Interviewer: The target is a DUF6673 domain-containing protein from Lachnospiraceae, possibly a single domain of it: MFIWNGEKLAFNFLDADMMKKFNDASKEMWKELGEYEEKNVKDGMMGPEGVANESEIMSRFFDAVFGEGSADKIFTAKHDLTERTKAVKKLYSIRDSQLADHEKRVNELSKLLGAE

The starting binder is a nanobody, numbered sequentially along its chain: QVQLVESGGGLAKPGGSLRLSCVATGTINKIHFMGWYRQAPGKDRELVAEITRGGLIKYADSVKGRFTISRDDAKNAVYLQMSDLKSEDTAVYYCNIFPELAGSPYPQEKEYWGQGTRVTVSS

Co-folded model of the target and the binder:
Amino acid sequence: MFIWNGEKLAFNFLDADMMKKFNDASKEMWKELGEYEEKNVKDGMMGPEGVANESEIMSRFFDAVFGEGSADKIFTAKHDLTERTKAVKKLYSIRDSQLADHEKRVNELSKLLGAE
Amino acid sequence: QVQLVESGGGLAKPGGSLRLSCVATGTINKIHFMGWYRQAPGKDRELVAEITRGGLIKYADSVKGRFTISRDDAKNAVYLQMSDLKSEDTAVYYCNIFPELAGSPYPQEKEYWGQGTRVTVSS
């Protein structure tokens, strides 16, 4: 479950369709951010256009994972890059927690079966 | 596992300078974001500066023109050069990174925080 600004979006990384959506969307997001910054960042800076473009890249990531319109539903402003960066970090943390819980279940089953 | 080692805090006079350093060690492939947050007594933790792998930098308005963030990807290090220090810069400063971990069959990215280094600015 991903929760942002009171909006609840279903997220199960151990669902094969969700895992594929997340992994594909993640690759695209990091690629687009890197390419945009390579062309447009000078001395560590870019203007309001750059903030808008990177916010849109991150919004597309959330729409790819959760479906069209999801970013508009969960975020408070159209082009708040700081909010979106925090949200990306939170979603990755949830994925990691779900993977860790899965590893615990596998280890418990292995102990019961003596299969390790 | 990732470990952060912070250094460079301490006591400064108004108008003075300090340089904070943070070095990340562990099974790290690359670091997407590196930065510094601070927390003054009785206040919420706030972003001071953040730098992306592509070199994009964001500063808090209160430190623009006075602080400079930089990163060294070969050392997995982030630095904060603080100049023209003011009493309102007094806070605990926390290193913050968002790495992609290496050597796991499951890729993992998560936020890591330093233990904090105290900066005190007083006459």
């Amino acid at each position: 479950m991903f929760i942002w600004n009171g909006e609840k979006l279903a997220f199960n990384f151990l669902d094969a369709d969700m895992m594929k959506k997340f992994n594909d969307a993640s690759k695209e997001m990091w690629k687009e951010l890197g390419e945009y910054e390579e062309k447009n960042v000078k001395d560590g800076m870019m203007g309001p256009e750059g903030v808008a473009n990177e916010s849109e890249i991150m919004s597309r990531f959330f729409d790819a994972v959760f479906g069209e319109g999801s970013a508009d539903k969960i975020f408070t402003a159209k082009h708040d890059l700081t909010e979106r960066t925090k949200a990306v970090k939170k979603l990755y943390s949830i994925r990691d927690s779900q993977l860790a819980d899965h590893e615990k279940r596998v280890n418990e089953l292995s102990k019961l079966l003596g299969a390790e | 596992q990732v470990q952060l080692v912070e250094s460079g805090g301490g006591l400064a006079k108004p108008g003075g300078s300090l340089r904070l350093s943070c070095v990340a060690t562990g099974t790290i492939n690359k670091i997407h974001f590196m930065g510094w947050y601070r927390q003054a007594p009785g206040k919420d933790r706030e972003l001071v500066a953040e730098i992306t792998r592509g070199g994009l930098i964001k500063y808090a308005d209160s430190v623009k023109g006075r602080f400079t963030i930089s990163r060294d990807d070969a050392k997995n290090a982030v630095y904060l050069q603080m100049s023209d220090l003011k009493s309102e810069d007094t806070a605990v400063y926390y290193c913050n990174i968002f790495p992609e971990l290496a050597g796991s069959p499951y890729p993992q990215e998560k936020e890591y925080w330093g233990q904090g280094t105290r900066v005190t600015v007083s006459s």

Where do they meet?

Designer: On a mostly helical face of the target. The binder's CDR1 lies against target W30, T85 and K89, CDR2 reaches target E37, T82 and the G44 to M46 loop, and CDR3 covers target W30, Y92 and R95. All structures and binding changes here are computed predictions, not observations.

Interviewer: Say we put F33V into the binder's CDR1. Gain, loss or no real change?

Designer: A large predicted loss. F33 rests against target W30, T85 and K89, and the valine design has no reliable pose. Valine is probably too short to span that surface.

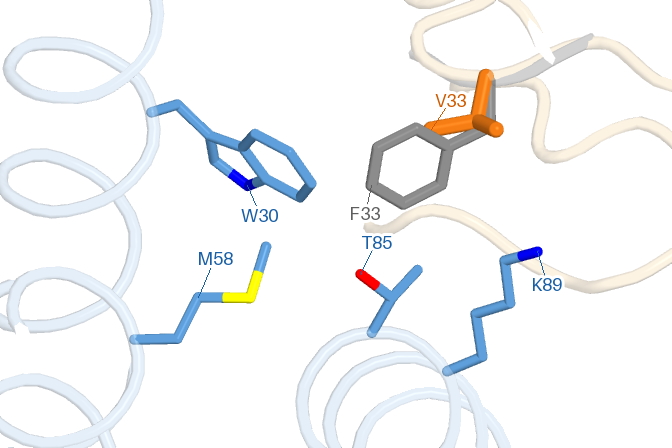
F33V on the parent's pose near target W30, T85 and K89, with the old side chain gray, the new one orange and target residues blue. Here and below, any dashes link polar atoms that lie close in one sampled model; the text goes by what most predictions agree on, which may be fewer bonds.

Interviewer: Compare F33W with the parent sequence. Which binds more tightly?

Designer: F33W, by prediction. Tryptophan keeps the phenylalanine's contacts and adds target M58 and V88, so its larger ring seems to fill a hydrophobic hollow more completely. This becomes the parent sequence.

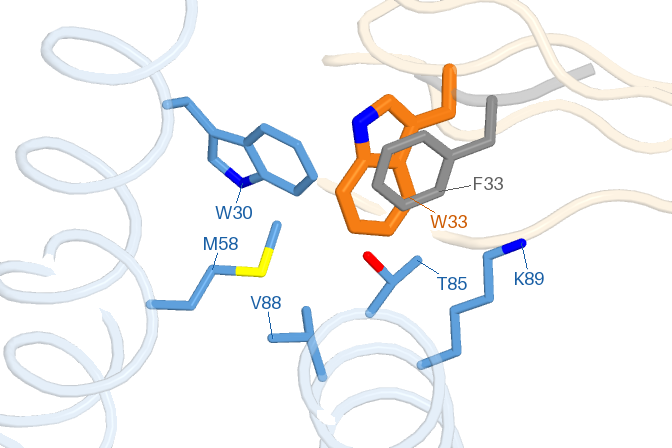
F33W with target W30, M58, T85, V88 and K89.

Interviewer: Does L56E/I57R, in CDR2, weaken or strengthen binding?

Designer: It sharply weakens predicted binding, leaving no dependable pose. In the parent, L56 touches target M46, and I57 forms a backbone hydrogen bond with target G44. Charges may suit this nonpolar contact poorly, though either replacement could be responsible.

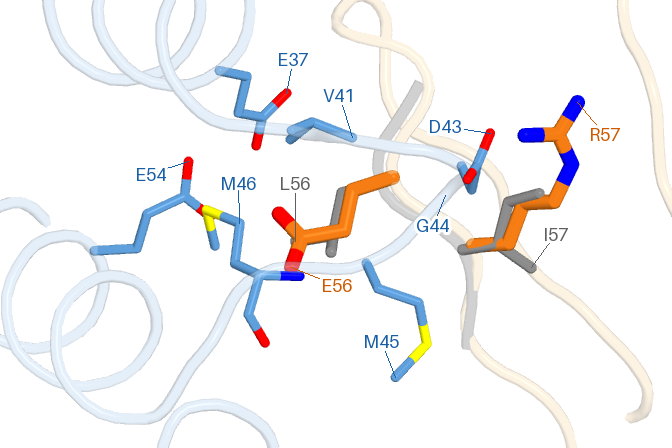
L56E/I57R on the parent's pose, near target G44, M45 and M46.

Interviewer: Does E50A/E111L lose affinity?

Designer: Yes, a great deal is predicted to go, and the placement becomes uncertain. Binder E50 forms a salt bridge with target K89, which binder E111 just grazes. Removing both acids plausibly leaves that lysine without a charge partner.

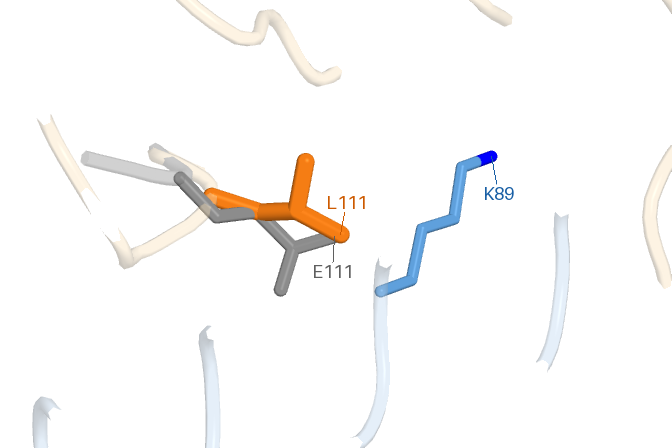
E111L on the parent's pose, beside target K89.

Interviewer: Suppose we make I57M. What happens to binding?

Designer: No real change is predicted. Methionine lies against target G44 and keeps the same hydrogen bond, which runs between backbones and so may tolerate a similar side chain. The parent keeps I57.

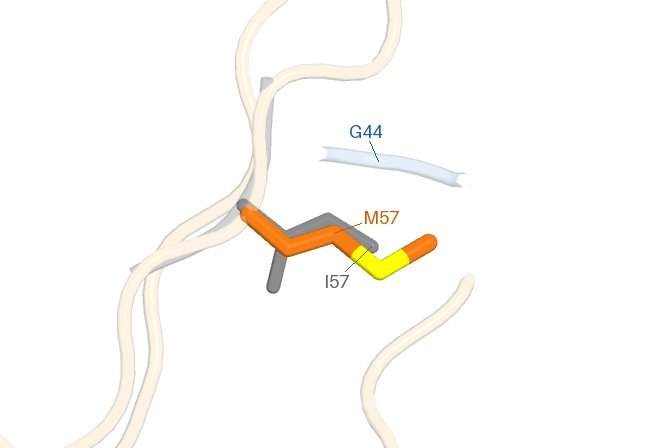
I57M beside target G44.

Interviewer: Which binds more tightly, G54P/E109D or the parent sequence?

Designer: The parent, by a wide predicted margin. Proline has no backbone NH, and the hydrogen bond from binder position 54 to target E37 disappears. The shorter D109 keeps its backbone bond to target R95 but leaves target W30 and Y92. The pose shifts: binder R53 gains a salt bridge with target E37, but binder W33 loses target M58, and binder K58 approaches the like charge of target K86.

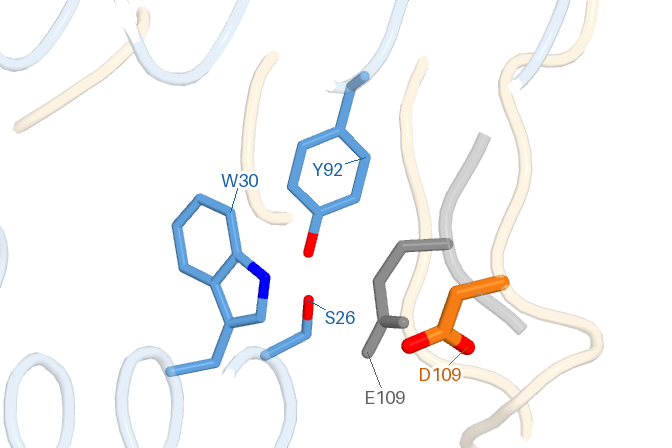
E109D with target S26, W30 and Y92.

Interviewer: Is binding stronger or weaker with T52I/P107G?

Designer: Much weaker in the prediction, with no trustworthy pose. Binder T52 hydrogen bonds to target E37, which an isoleucine side chain cannot do. P107 only brushes target N23 and R95, but glycine could loosen CDR3. The effects can't be separated.

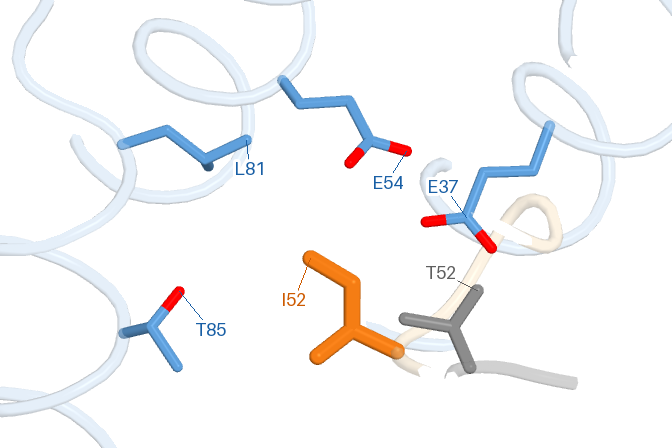
T52I on the parent's pose, near target E37, E54, L81 and T85.

Interviewer: Does P107S/E109F cost affinity?

Designer: Yes, it is expected to. S107 gives up the proline's light touch on the target. F109 retains the glutamate's contacts and adds target S26, while binder Y106 picks up target M19 and L99. That extra packing doesn't explain a loss; the missing proline rigidity or negative charge might.

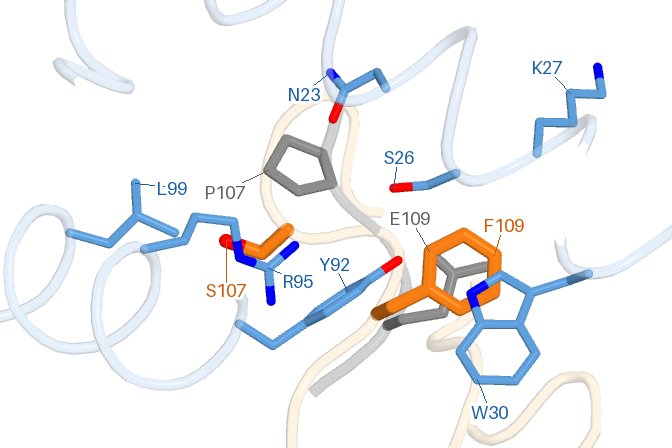
P107S/E109F with target N23, S26, W30, Y92 and R95.

Interviewer: Say we introduce H32V/K58G. Gain, loss or neither?

Designer: A heavy predicted loss, with no convincing pose. Binder H32 lies against target W30, and binder K58 hydrogen bonds to target T82. Valine lacks the ring and glycine has no side chain, so both contacts may suffer.

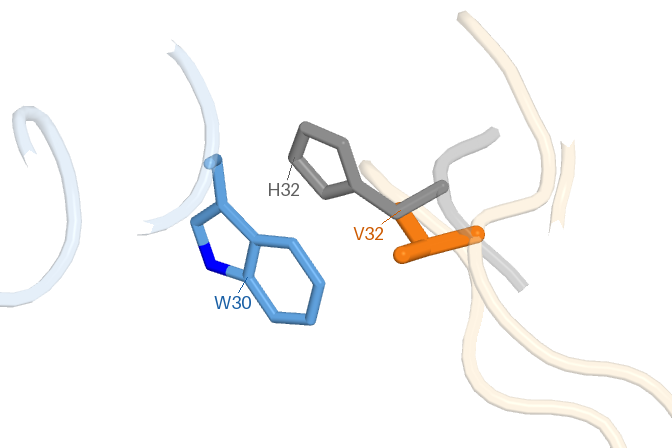
H32V beside target W30.

Interviewer: Between R53N/F98L and the parent sequence, which holds the target better?

Designer: The parent is predicted to, by far, and this design can't be placed reliably. R53 only skims target E37, whereas F98 sits against target W30, K89 and Y92. Losing a ring among those aromatics is a plausible cause, but the lost positive charge could matter too.

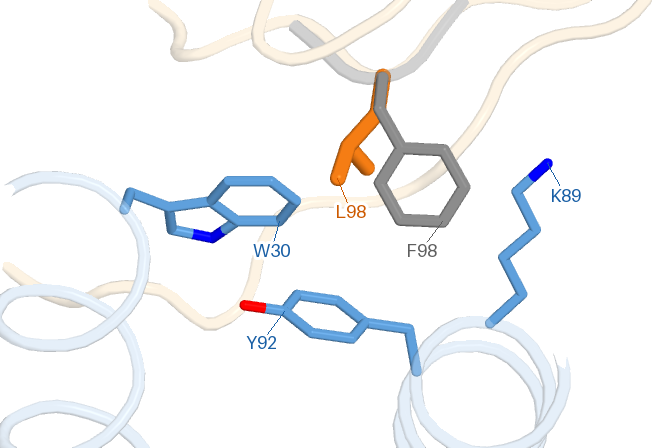
F98L on the parent's pose, with target W30, K89 and Y92.

Interviewer: Does E50G/T52W strengthen or weaken binding?

Designer: It weakens modelled binding greatly, and no clear pose emerges. Glycine can't keep the salt bridge to target K89, and tryptophan replaces the small hydroxyl partner of target E37 with bulk that may not fit.

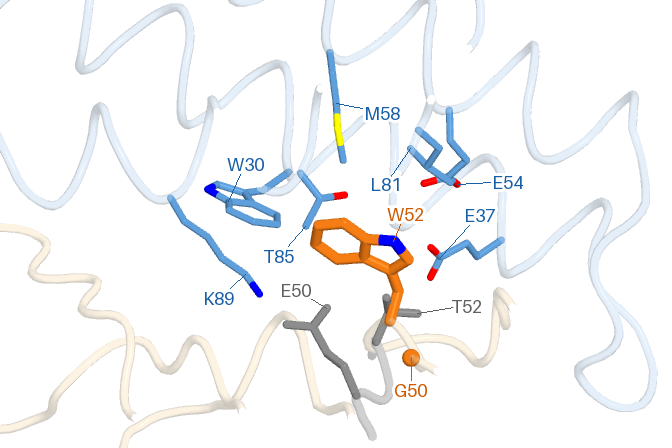
E50G/T52W with target E37, E54, T85 and K89.

Interviewer: Is affinity lost with W33F/E100R?

Designer: Yes, predicted affinity falls. Binder position 100 goes from no lasting contact to grazing target W30, while F33 gives up target M58 and V88. Since F33W helped on its own, reversing it probably accounts for at least part of the loss.

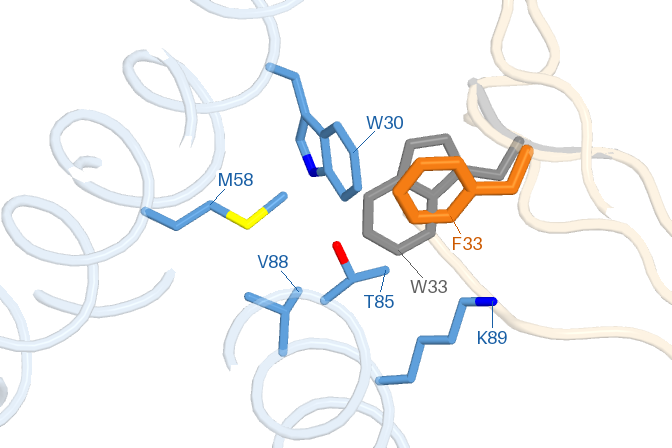
W33F with target W30, M58, T85, V88 and K89.

Interviewer: Suppose the binder carries G55L/K110R. Gain, loss or no real change?

Designer: A predicted gain. K110 only brushes target D96, but R110 forms a salt bridge with it, perhaps helped by arginine's broad charged tip. G55 grazes target V41 and G44, while L55 has no persistent contact. Elsewhere, binder E50 gains a hydrogen bond to target T85 and binder P107 settles against target N23, though binder T52 and G54 lose their bonds to target E37. Neither replacement is isolated, and both enter the parent sequence.

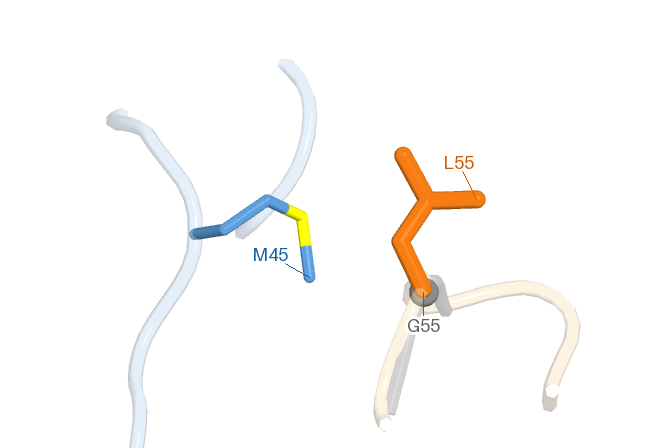
G55L near target M45, with the old binder laid onto the new pose.

Interviewer: Compare P99A/P107Y with that parent. Which binds more tightly?

Designer: The parent, as modelled. Binder position 99 has no stable contact either way, though it could shape CDR3. P107 nestles against target N23, S26 and K27, with a backbone bond to target R95; tyrosine trades all that for target L99. Binder E111 also loses a salt bridge with target K89. The compact proline seems to fit better.

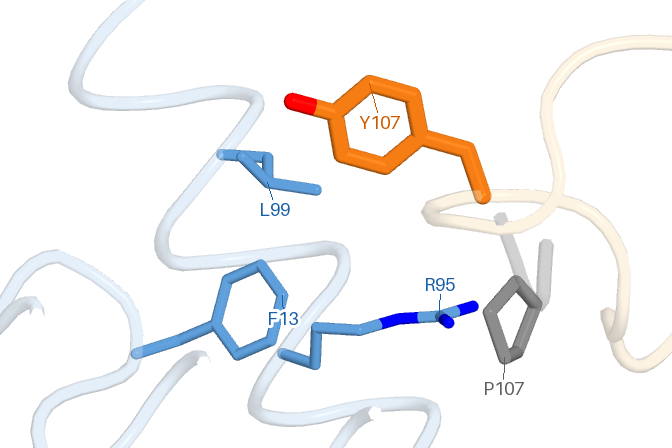
P107Y near target F13, R95 and L99, with the old binder laid onto the new pose.

Interviewer: Does L56V weaken or strengthen binding?

Designer: It weakens it in the prediction. L56 now touches target M46, G50, E54 and L81; valine gains target V51 but loses M46. New contacts form around target T82 and K86, yet binder E50 loses its salt bridge with target K89. A shorter side chain may seat CDR2 less well.

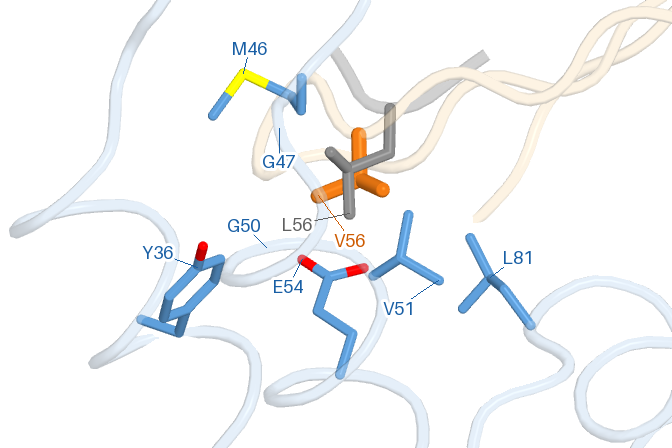
L56V with target M46, G50, V51, E54 and L81.

Interviewer: Does L55M/L56Y lose affinity?

Designer: No, it gains predicted affinity. Where L55 had no steady partner, M55 lies along target G44 and M45 and forms a backbone hydrogen bond with M46. Y56 keeps target M46 and L81, trades G50 and E54 for V51 and T82, and hydrogen bonds to T82. A ring with a hydroxyl seems suited to this partly polar patch, though the credit belongs to the pair. Both are kept.

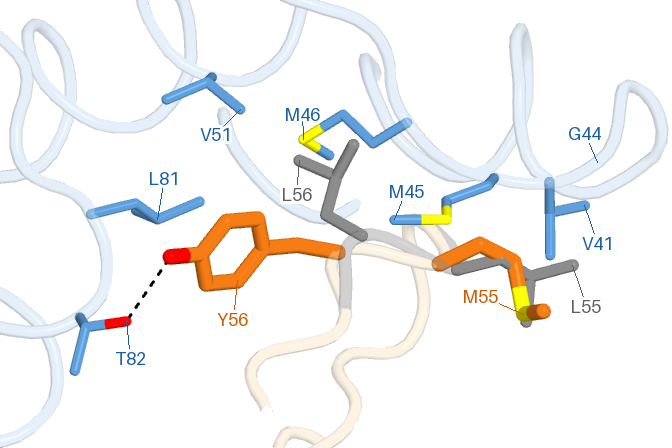
L55M/L56Y with target G44, M45, M46, V51, L81 and T82.

Interviewer: Which design is best overall?

Designer: That one, carrying F33W/G55M/L56Y/K110R relative to the start. It is predicted to bind far better, with a confidently modelled interface. Its sequence is: QVQLVESGGGLAKPGGSLRLSCVATGTINKIHWMGWYRQAPGKDRELVAEITRGMYIKYADSVKGRFTISRDDAKNAVYLQMSDLKSEDTAVYYCNIFPELAGSPYPQEREYWGQGTRVTVSS

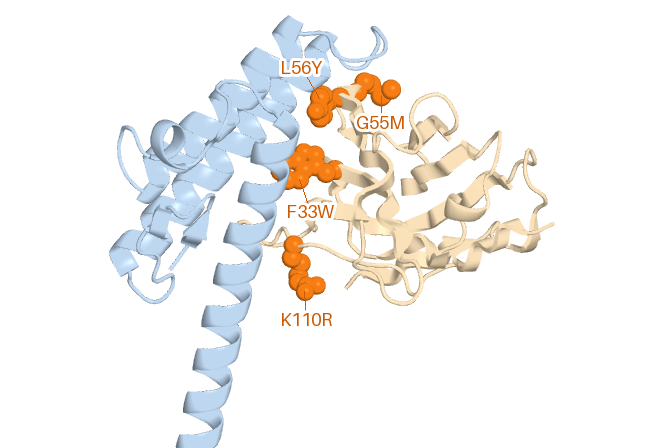
The final complex, with the target pale blue, the binder pale orange and side chains that differ from the start as orange spheres.

Interviewer: So what does this target want from a binder?

Designer: The predictions favor rings around target W30. The clearest case is tryptophan at binder position 33, reaching target M58 and V88, flanked by binder H32 and F98. In CDR2, they favor methionine at 55 with tyrosine at 56, joining the target's G44 to M46 loop and T82, while position 57 accepts isoleucine or methionine.

They also favor complementary charges: binder R53 at target E37, binder R110 at target D96, and an acid at target K89, supplied by binder E50 at first and E111 in the end. In CDR3, keep the compact P107 against the target's helix and E109 long enough to reach target W30 and Y92.

Avoid shrinking binder positions 33 or 56. On the weaker evidence of paired replacements, also avoid charges at 56 and 57, proline at 54, and giving up E50, T52 or K58.